# A nanobody interface on ferrous iron transport protein A

The surface covered by this nanobody, on ferrous iron transport protein A from Burkholderiales, consists of several strands and their adjoining loops. Its middle is largely nonpolar, with an arginine on either side.

Target sequence: MRPEVSVPVTLDDALLRQPLQVDGIDVTGAPPEWATWLSDIGFVPGERVMLLHRAAMGGDPLVARIGLSTFALRRAEAACIQVSVPAGA

Starting nanobody: EVQLQASGGGLVQAGGSLRLSCAASGSFIEIFEMAWYRQSPGKERELVAKSEDVRIYYADSVKGRFTISNDAAKNTVDLQMNSLKPEDTAVYYCNANGIVELPGYFATGDVWGQGTQVTVSS

Modelled complex:
Amino acid sequence: MRPEVSVPVTLDDALLRQPLQVDGIDVTGAPPEWATWLSDIGFVPGERVMLLHRAAMGGDPLVARIGLSTFALRRAEAACIQVSVPAGA
Amino acid sequence: EVQLQASGGGLVQAGGSLRLSCAASGSFIEIFEMAWYRQSPGKERELVAKSEDVRIYYADSVKGRFTISNDAAKNTVDLQMNSLKPEDTAVYYCNANGIVELPGYFATGDVWGQGTQVTVSS
Repeated sequence: MRPEVSVPVTLDDALLRQPLQVDGIDVTGAPPEWATWLSDIGFVPGERVMLLHRAAMGGDPLVARIGLSTFALRRAEAACIQVSVPAGA
Repeated sequence: EVQLQASGGGLVQAGGSLRLSCAASGSFIEIFEMAWYRQSPGKERELVAKSEDVRIYYADSVKGRFTISNDAAKNTVDLQMNSLKPEDTAVYYCNANGIVELPGYFATGDVWGQGTQVTVSS
């Protein structure tokens, strides 16, 4: 059995305090207005993002930092935010 | 509405201990960042201790003597102060950031408590 390496695809999968960047927003299976809303509050490609906290019961909501701002997100909202490890990290 | 109520200040002899406590009331469901600051007359407010979920920071002047903690179930933010020195005399302020449940959504809230005086005599 190989150890599982967890590489986040969405913010919902991120480790706490892991430096990440936003790759984009994918609202497939979610309300389409979330794409505009998430972009408006700062989740845009190239922006630095970090998961700060998961609530103790069920991990919902999460708290994320985007740029200099902090937001509480439901897991479903965070699952729309595509992320990767920044180049040169 | 969320409010913080600070308690535990007072007069203590050098070398003694005090425990400051800061209780959150209202709609905080979970505190995820907490801090204690202090301010002496004529000085800027300084960070004493801060907890950021997975990281804890202490000012060099209090490291090893002070311990910050929280009980998420009770929404309290505590500062245990041991081996107190006259230099620790100040008004102490608690600060917390937590998750607030509102109708239909969650938000974060950053709130401050009123100060509590700590006086350490030699």

Numbering is sequential along each chain and follows no antibody scheme. All structures and binding outcomes here are computational estimates, and none has been measured. Each mutant is built on the running best, initially the starting nanobody, and compared with it.

## The central strands and their borders

Once phenylalanine 32 to valine and phenylalanine 106 to proline are introduced, the predicted interaction weakens greatly. The binder's Phe32, in CDR1, rests against the target's His53 and Val63, while its Phe106, in CDR3, covers the target's Pro61 and Arg74. The mutant has no reliable pose, perhaps because two broad rings are lost together.

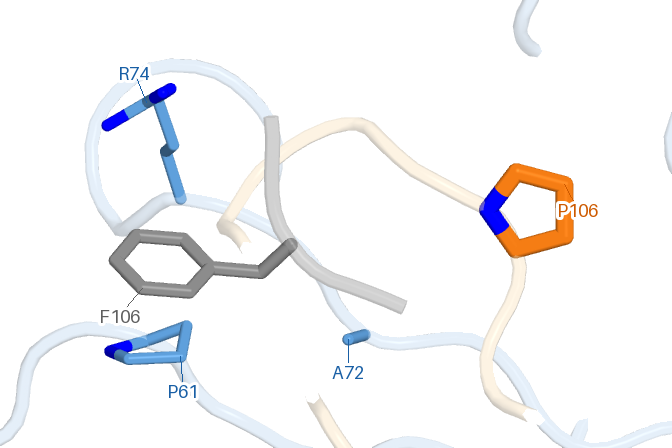
Phenylalanine 106 to proline, overlaid on the earlier pose, with the old side chain gray, the new one orange and the target's Pro61, Ala72 and Arg74 blue. The close-ups each come from a single predicted structure, whose polar contacts are dashed; the text follows the consensus of the predictions, so the two can differ.

The mutant with valine 54 to alanine and phenylalanine 106 to aspartate is expected to associate less readily than the running best. Alanine shortens a CDR2 side chain that touches the target's Arg17. Aspartate might pair with the target's Arg74 but offers little surface to its Pro61, and no convincing complex emerges.

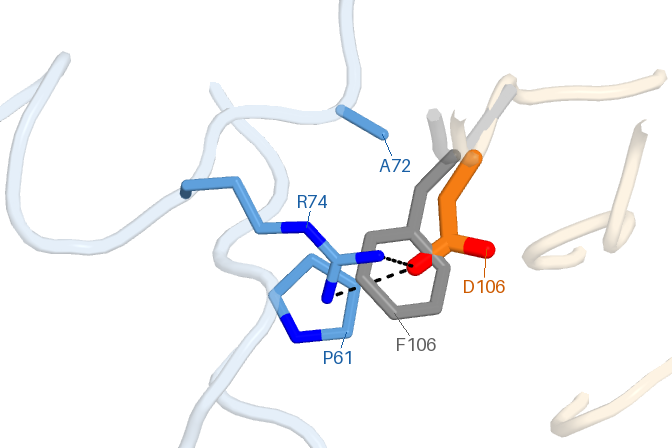
Phenylalanine 106 to aspartate beside the target's Pro61, Ala72 and Arg74.

In predicted binding, the mutant carrying phenylalanine 32 to arginine and alanine 107 to proline is severely impaired. Its placement is uncertain. Arginine would bring charge against the target's Val63, while proline could distort CDR3 where the binder's Ala107 grazes the target's Ala72.

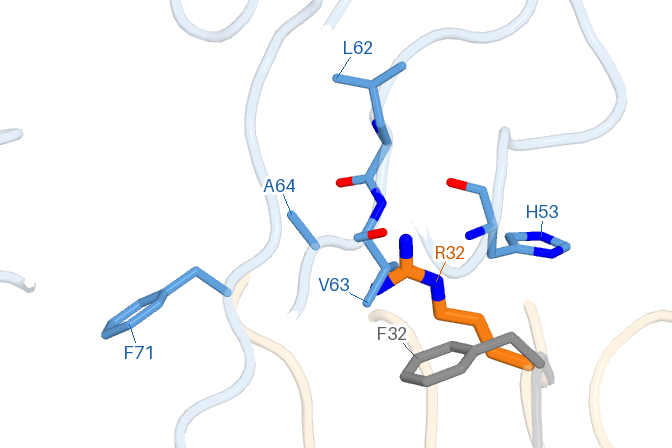
Phenylalanine 32 to arginine, overlaid on the earlier pose, near the target's His53, Val63 and Phe71.

Tyrosine 105 to arginine with phenylalanine 106 to proline gives a better predicted binder, which becomes the running best. The old tyrosine only brushes the target's Arg74. Arginine lies against the target's Trp37, hydrogen-bonds to its Ala72 backbone and forms a salt bridge with its Glu77, plausibly outweighing repulsion from Arg74. Proline keeps the phenylalanine's contacts and adds the target's Ala72, so either edit may contribute.

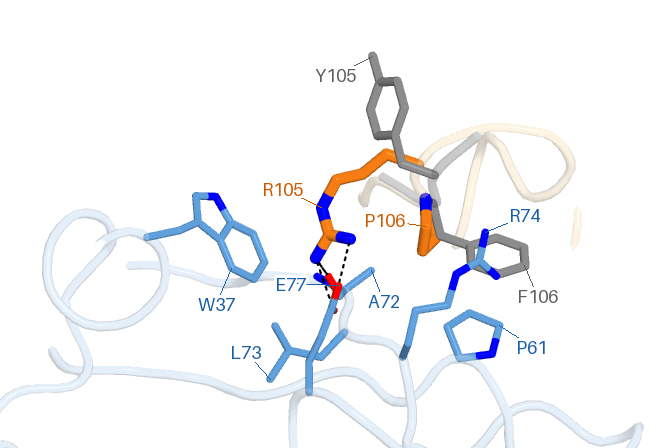
Tyrosine 105 to arginine and phenylalanine 106 to proline among the target's Trp37, Pro61, Ala72, Arg74 and Glu77.

Modeled next are arginine 105 to valine and threonine 108 to valine, which appear to impair binding. The binder's Val108 keeps threonine's contacts with the target's Val63, Thr70 and Ala72 and adds Phe71. Its short, uncharged Val105, however, loses all the arginine's contacts, the likelier cause of the decline.

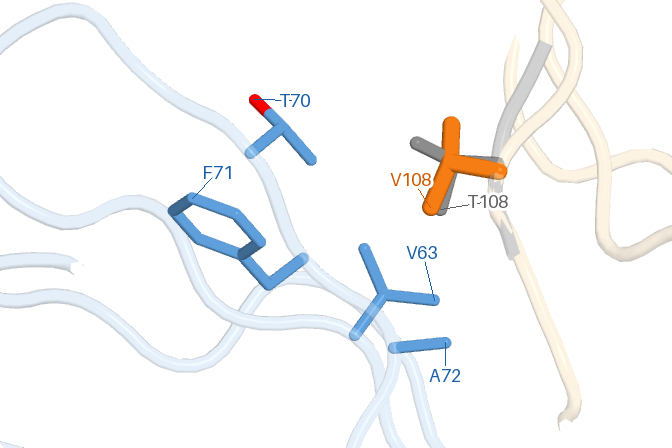
Threonine 108 to valine against the target's Val63, Thr70, Phe71 and Ala72.

With aspartate 53 to tyrosine and arginine 105 to tryptophan, affinity is estimated to be far below that of the running best. The binder's Asp53 hydrogen-bonds to the target's His53, where tyrosine may be too bulky, and tryptophan cannot form a salt bridge with the target's Glu77. No dependable pose shows which matters more.

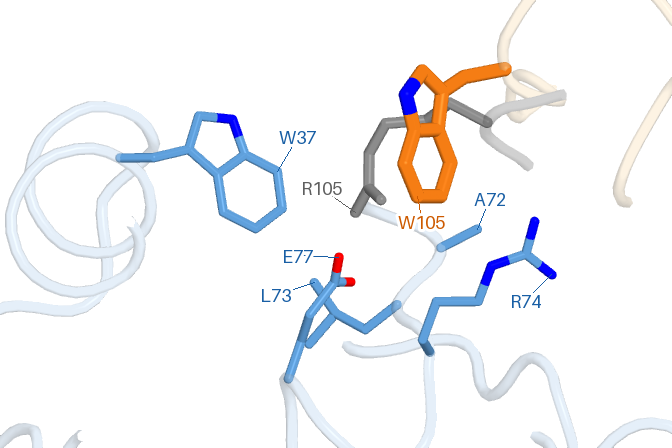
Arginine 105 to tryptophan, overlaid on the earlier pose, near the target's Trp37, Arg74 and Glu77.

Once phenylalanine 32 to proline and proline 106 to glutamate are introduced, the computed interaction weakens sharply. The complex is poorly defined. Proline removes the ring lying on the target's His53 and Val63, and glutamate, like aspartate before it, may suit the target's nonpolar Pro61 badly despite the neighboring Arg74.

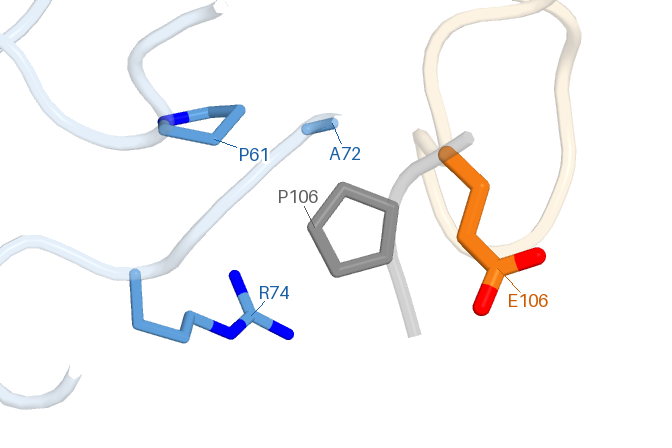
Proline 106 to glutamate, overlaid on the earlier pose, beside the target's Pro61, Ala72 and Arg74.

## The His53 strand and neighboring loops

The mutant with glutamate 30 to leucine and isoleucine 99 to valine is predicted to associate much less readily, without a settled pose. Leucine cannot reproduce the hydrogen bonds from the binder's Glu30 to the target's His53 and Ala56 backbone. Valine trims a CDR3 side chain that fits against the target's Ala55, Pro61 and Val63.

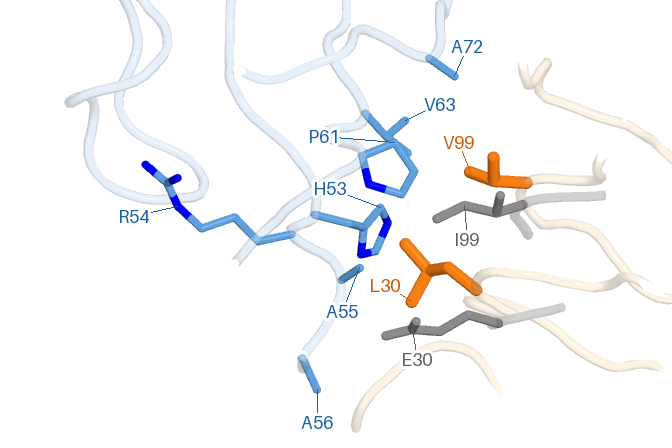
Glutamate 30 to leucine and isoleucine 99 to valine near the target's His53, Ala55, Ala56, Pro61 and Val63.

For isoleucine 99 to serine with proline 103 to threonine, modeled binding is heavily impaired. The mutant cannot be placed with confidence. Small, polar serine would leave the target's Pro61 and Val63 less covered, while the binder's Pro103, although it makes no lasting contact, may help shape CDR3.

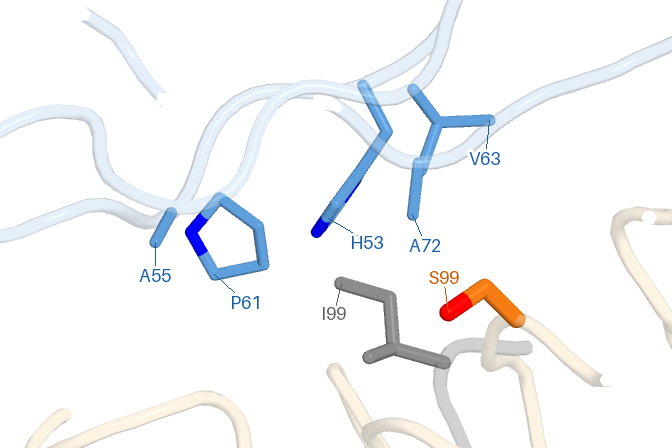
Isoleucine 99 to serine facing the target's Ala55, Pro61 and Val63.

Glutamate 52 to aspartate with arginine 105 to tyrosine yields a much worse predicted binder, whose orientation is unresolved. Aspartate shortens the acid paired with the target's Arg17, and tyrosine gives up the charge paired with its Glu77. This mutant alone cannot separate the two.

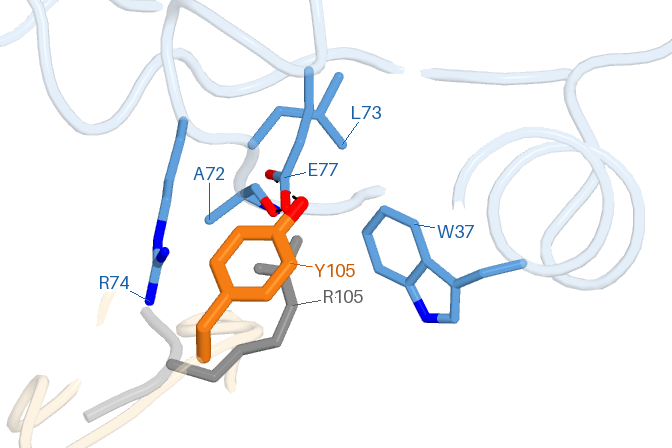
Arginine 105 to tyrosine near the target's Trp37, Ala72, Arg74 and Glu77.

The next model combines phenylalanine 32 to tyrosine with glutamate 52 to aspartate, and these appear to enhance binding. Tyrosine keeps the ring on the target's His53 and Val63 and also reaches its Leu52. Aspartate preserves the salt bridge to the target's Arg17, and the binder's Asp53 now touches the target's Leu16. Both edits carry forward, and the tolerated aspartate points to Tyr105 as the previous mutant's liability.

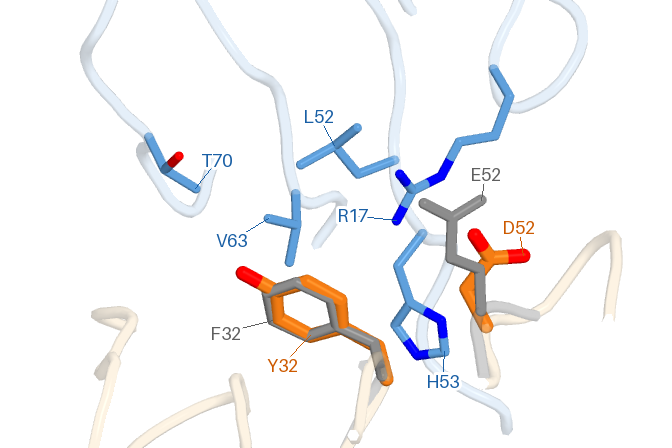
Phenylalanine 32 to tyrosine and glutamate 52 to aspartate with the target's Arg17, Leu52, His53 and Val63.

With tyrosine 32 to asparagine and threonine 108 to aspartate, estimated affinity falls far below that of the running best. No trustworthy pose remains. Both positions border the target's Val63, where losing a ring and burying a charge could each be costly.

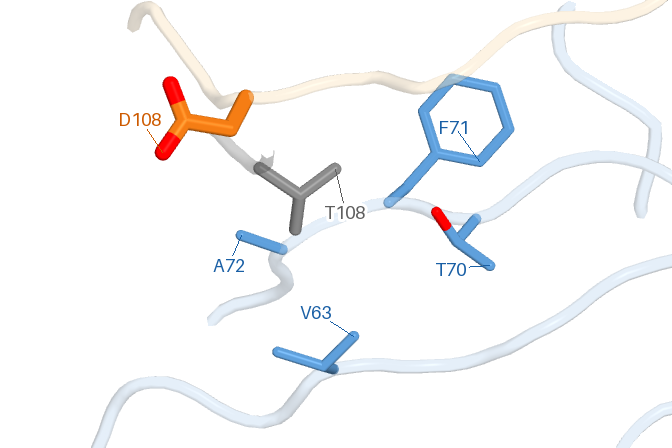
Threonine 108 to aspartate beside the target's Val63, Thr70, Phe71 and Ala72.

Once glutamate 30 to methionine and aspartate 53 to phenylalanine are introduced, the predicted interaction becomes far weaker. Both original acids hydrogen-bond to the target's His53. Their nonpolar replacements cannot supply equivalent bonds, which may explain the lack of a clear docking position.

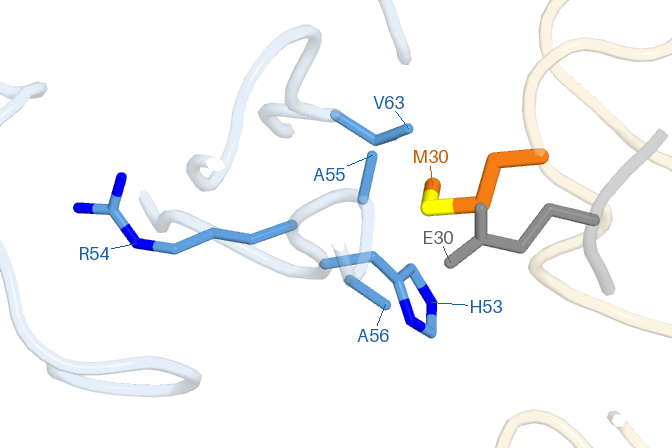
Glutamate 30 to methionine near the target's His53, Ala55 and Ala56.

The mutant with glutamate 30 to tryptophan and proline 106 to glutamine is computed to associate far less readily, and its pose is doubtful. Tryptophan substitutes bulk for the acid bonded to the target's His53 and Ala56 backbone. Glutamine places a flexible, polar group where proline fits the target's Pro61 and Ala72.

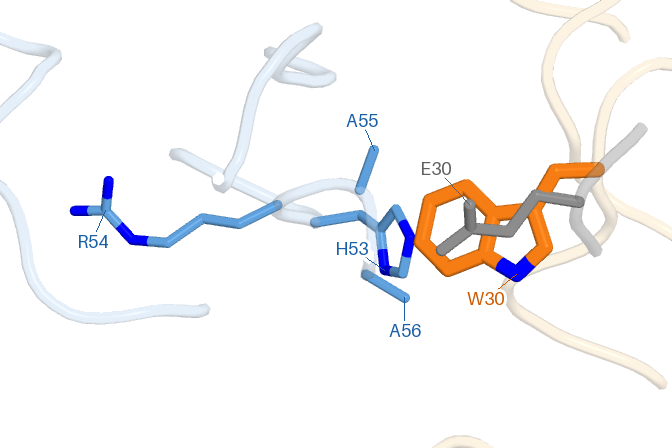
Glutamate 30 to tryptophan, overlaid on the earlier pose, by the target's His53, Ala55 and Ala56.

## CDR3 and the charged flanks

In predicted binding, the mutant with leucine 102 to glycine and threonine 108 to valine is improved, and it becomes the running best. Valine replaces a hydroxyl with a methyl group and again adds contact with the target's Phe71, this time with the binder's Arg105 intact. Neither leucine nor glycine at 102 steadily touches the target, though an effect on loop shape remains possible.

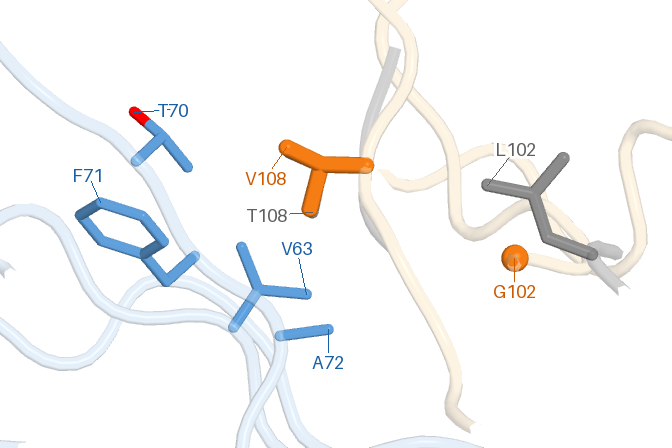
Leucine 102 to glycine and threonine 108 to valine, with the target's Val63, Thr70, Phe71 and Ala72.

Valine 54 to glycine with arginine 105 to tyrosine makes a far worse predicted binder. Tyrosine retains contact with the target's Trp37 and Ala72 backbone, but a hydrogen bond replaces the salt bridge to its Glu77. Glycine loses contact with the target's Arg17, and the binder's Glu33 no longer pairs with that arginine, so both flanks seem to loosen.

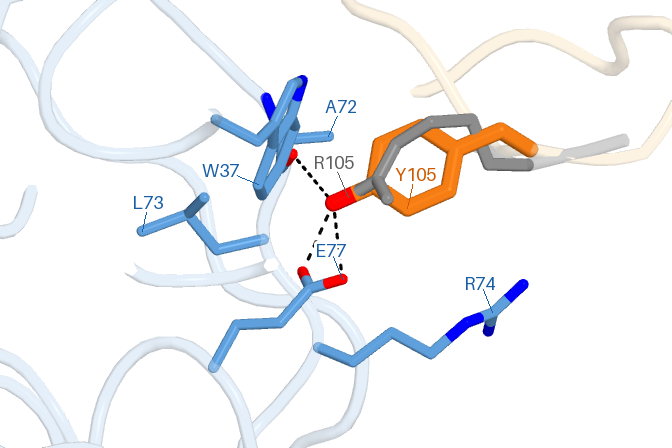
Arginine 105 to tyrosine among the target's Trp37, Ala72, Arg74 and Glu77.

Modeled together, glutamate 33 to isoleucine, aspartate 52 to glutamate, valine 54 to isoleucine and arginine 105 to lysine appear to impair binding greatly. Neither isoleucine holds contact with the target's Arg17, although the binder's Glu52 still pairs with it. Lysine keeps the target's Trp37 and Glu77 but loses the bond to its Ala72 backbone, suggesting that charge reproduces only part of arginine's role.

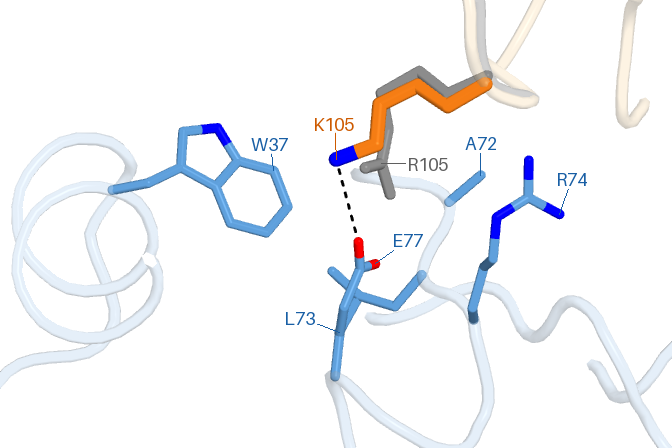
Arginine 105 to lysine near the target's Trp37, Ala72 and Glu77.

With isoleucine 29 to valine, glycine 98 to alanine, glycine 109 to serine and aspartate 110 to serine, affinity is estimated to exceed that of the running best. All four edits carry forward. None of these positions steadily touches the target before or after, and the only new encounter brings the binder's Lys50 near the target's like-charged Arg17. The contacts do not explain the gain.

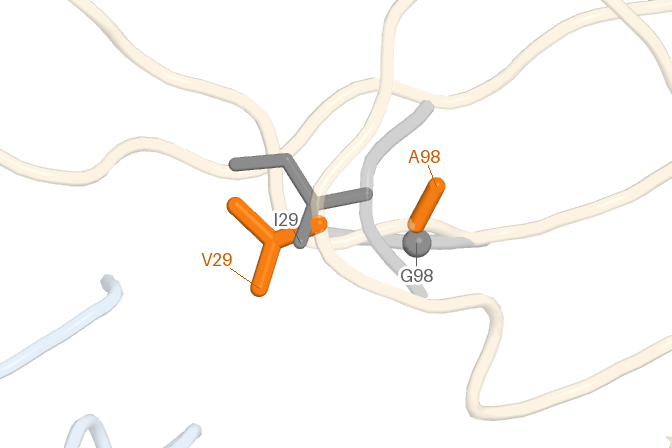
Isoleucine 29 to valine and glycine 98 to alanine, with no target residue close enough to draw.

Once isoleucine 99 to asparagine and arginine 105 to methionine are introduced, the modeled interaction weakens drastically and the pose becomes unreliable. Asparagine presents a polar amide to the target's Pro61 and Val63. Methionine could lie along the target's Trp37 but has no charge for its Glu77.

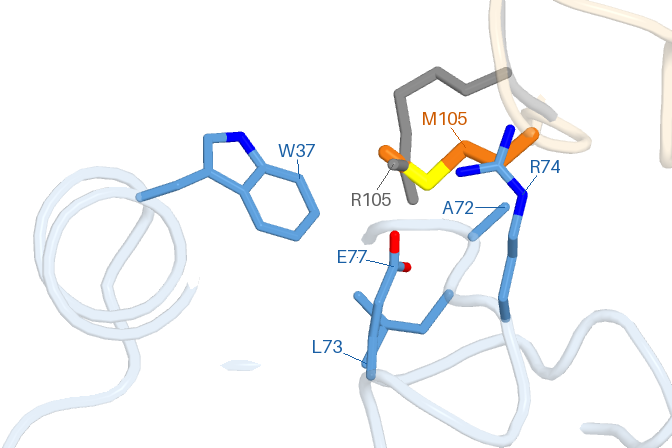
Arginine 105 to methionine, overlaid on the earlier pose, near the target's Trp37, Arg74 and Glu77.

## The interface as a whole

The best design overall is the mutant that introduces Val29, Ala98, Ser109 and Ser110, while inheriting Tyr32, Asp52, Gly102, Arg105, Pro106 and Val108. Its interface is modeled with confidence, and it is predicted to bind far better than the start.

Final nanobody: EVQLQASGGGLVQAGGSLRLSCAASGSFVEIYEMAWYRQSPGKERELVAKSDDVRIYYADSVKGRFTISNDAAKNTVDLQMNSLKPEDTAVYYCNANAIVEGPGRPAVSSVWGQGTQVTVSS

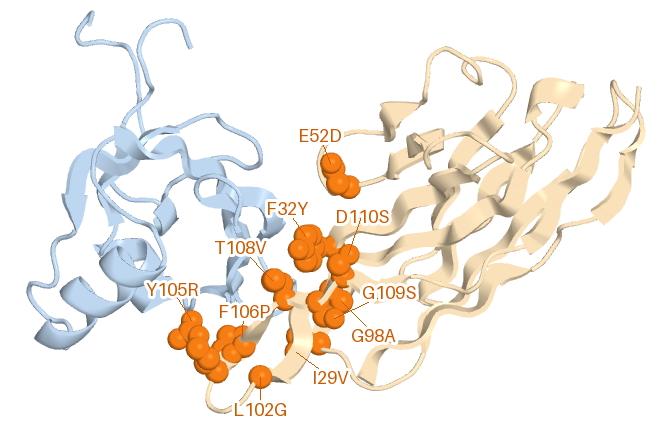
The final complex, with the target pale blue, the binder pale orange and side chains that differ from the start as orange spheres.

Because edits always come in groups, preferences at single positions remain inferences. The predictions favor nonpolar cover for the target's Pro61, Val63 and Ala72, supplied by an aromatic ring at binder position 32, isoleucine at 99, proline at 106 and valine at 108. Around this center they favor matched polar partners: the binder's Glu30 and Asp53 for the target's His53, acids at 33 and 52 with valine at 54 for its Arg17, and arginine at 105 for its Trp37, Glu77 and Ala72 backbone. They disfavor shrinking the ring at 32, placing charged or amide side chains on the nonpolar center, exchanging the acids for hydrophobic residues, and giving up Arg105.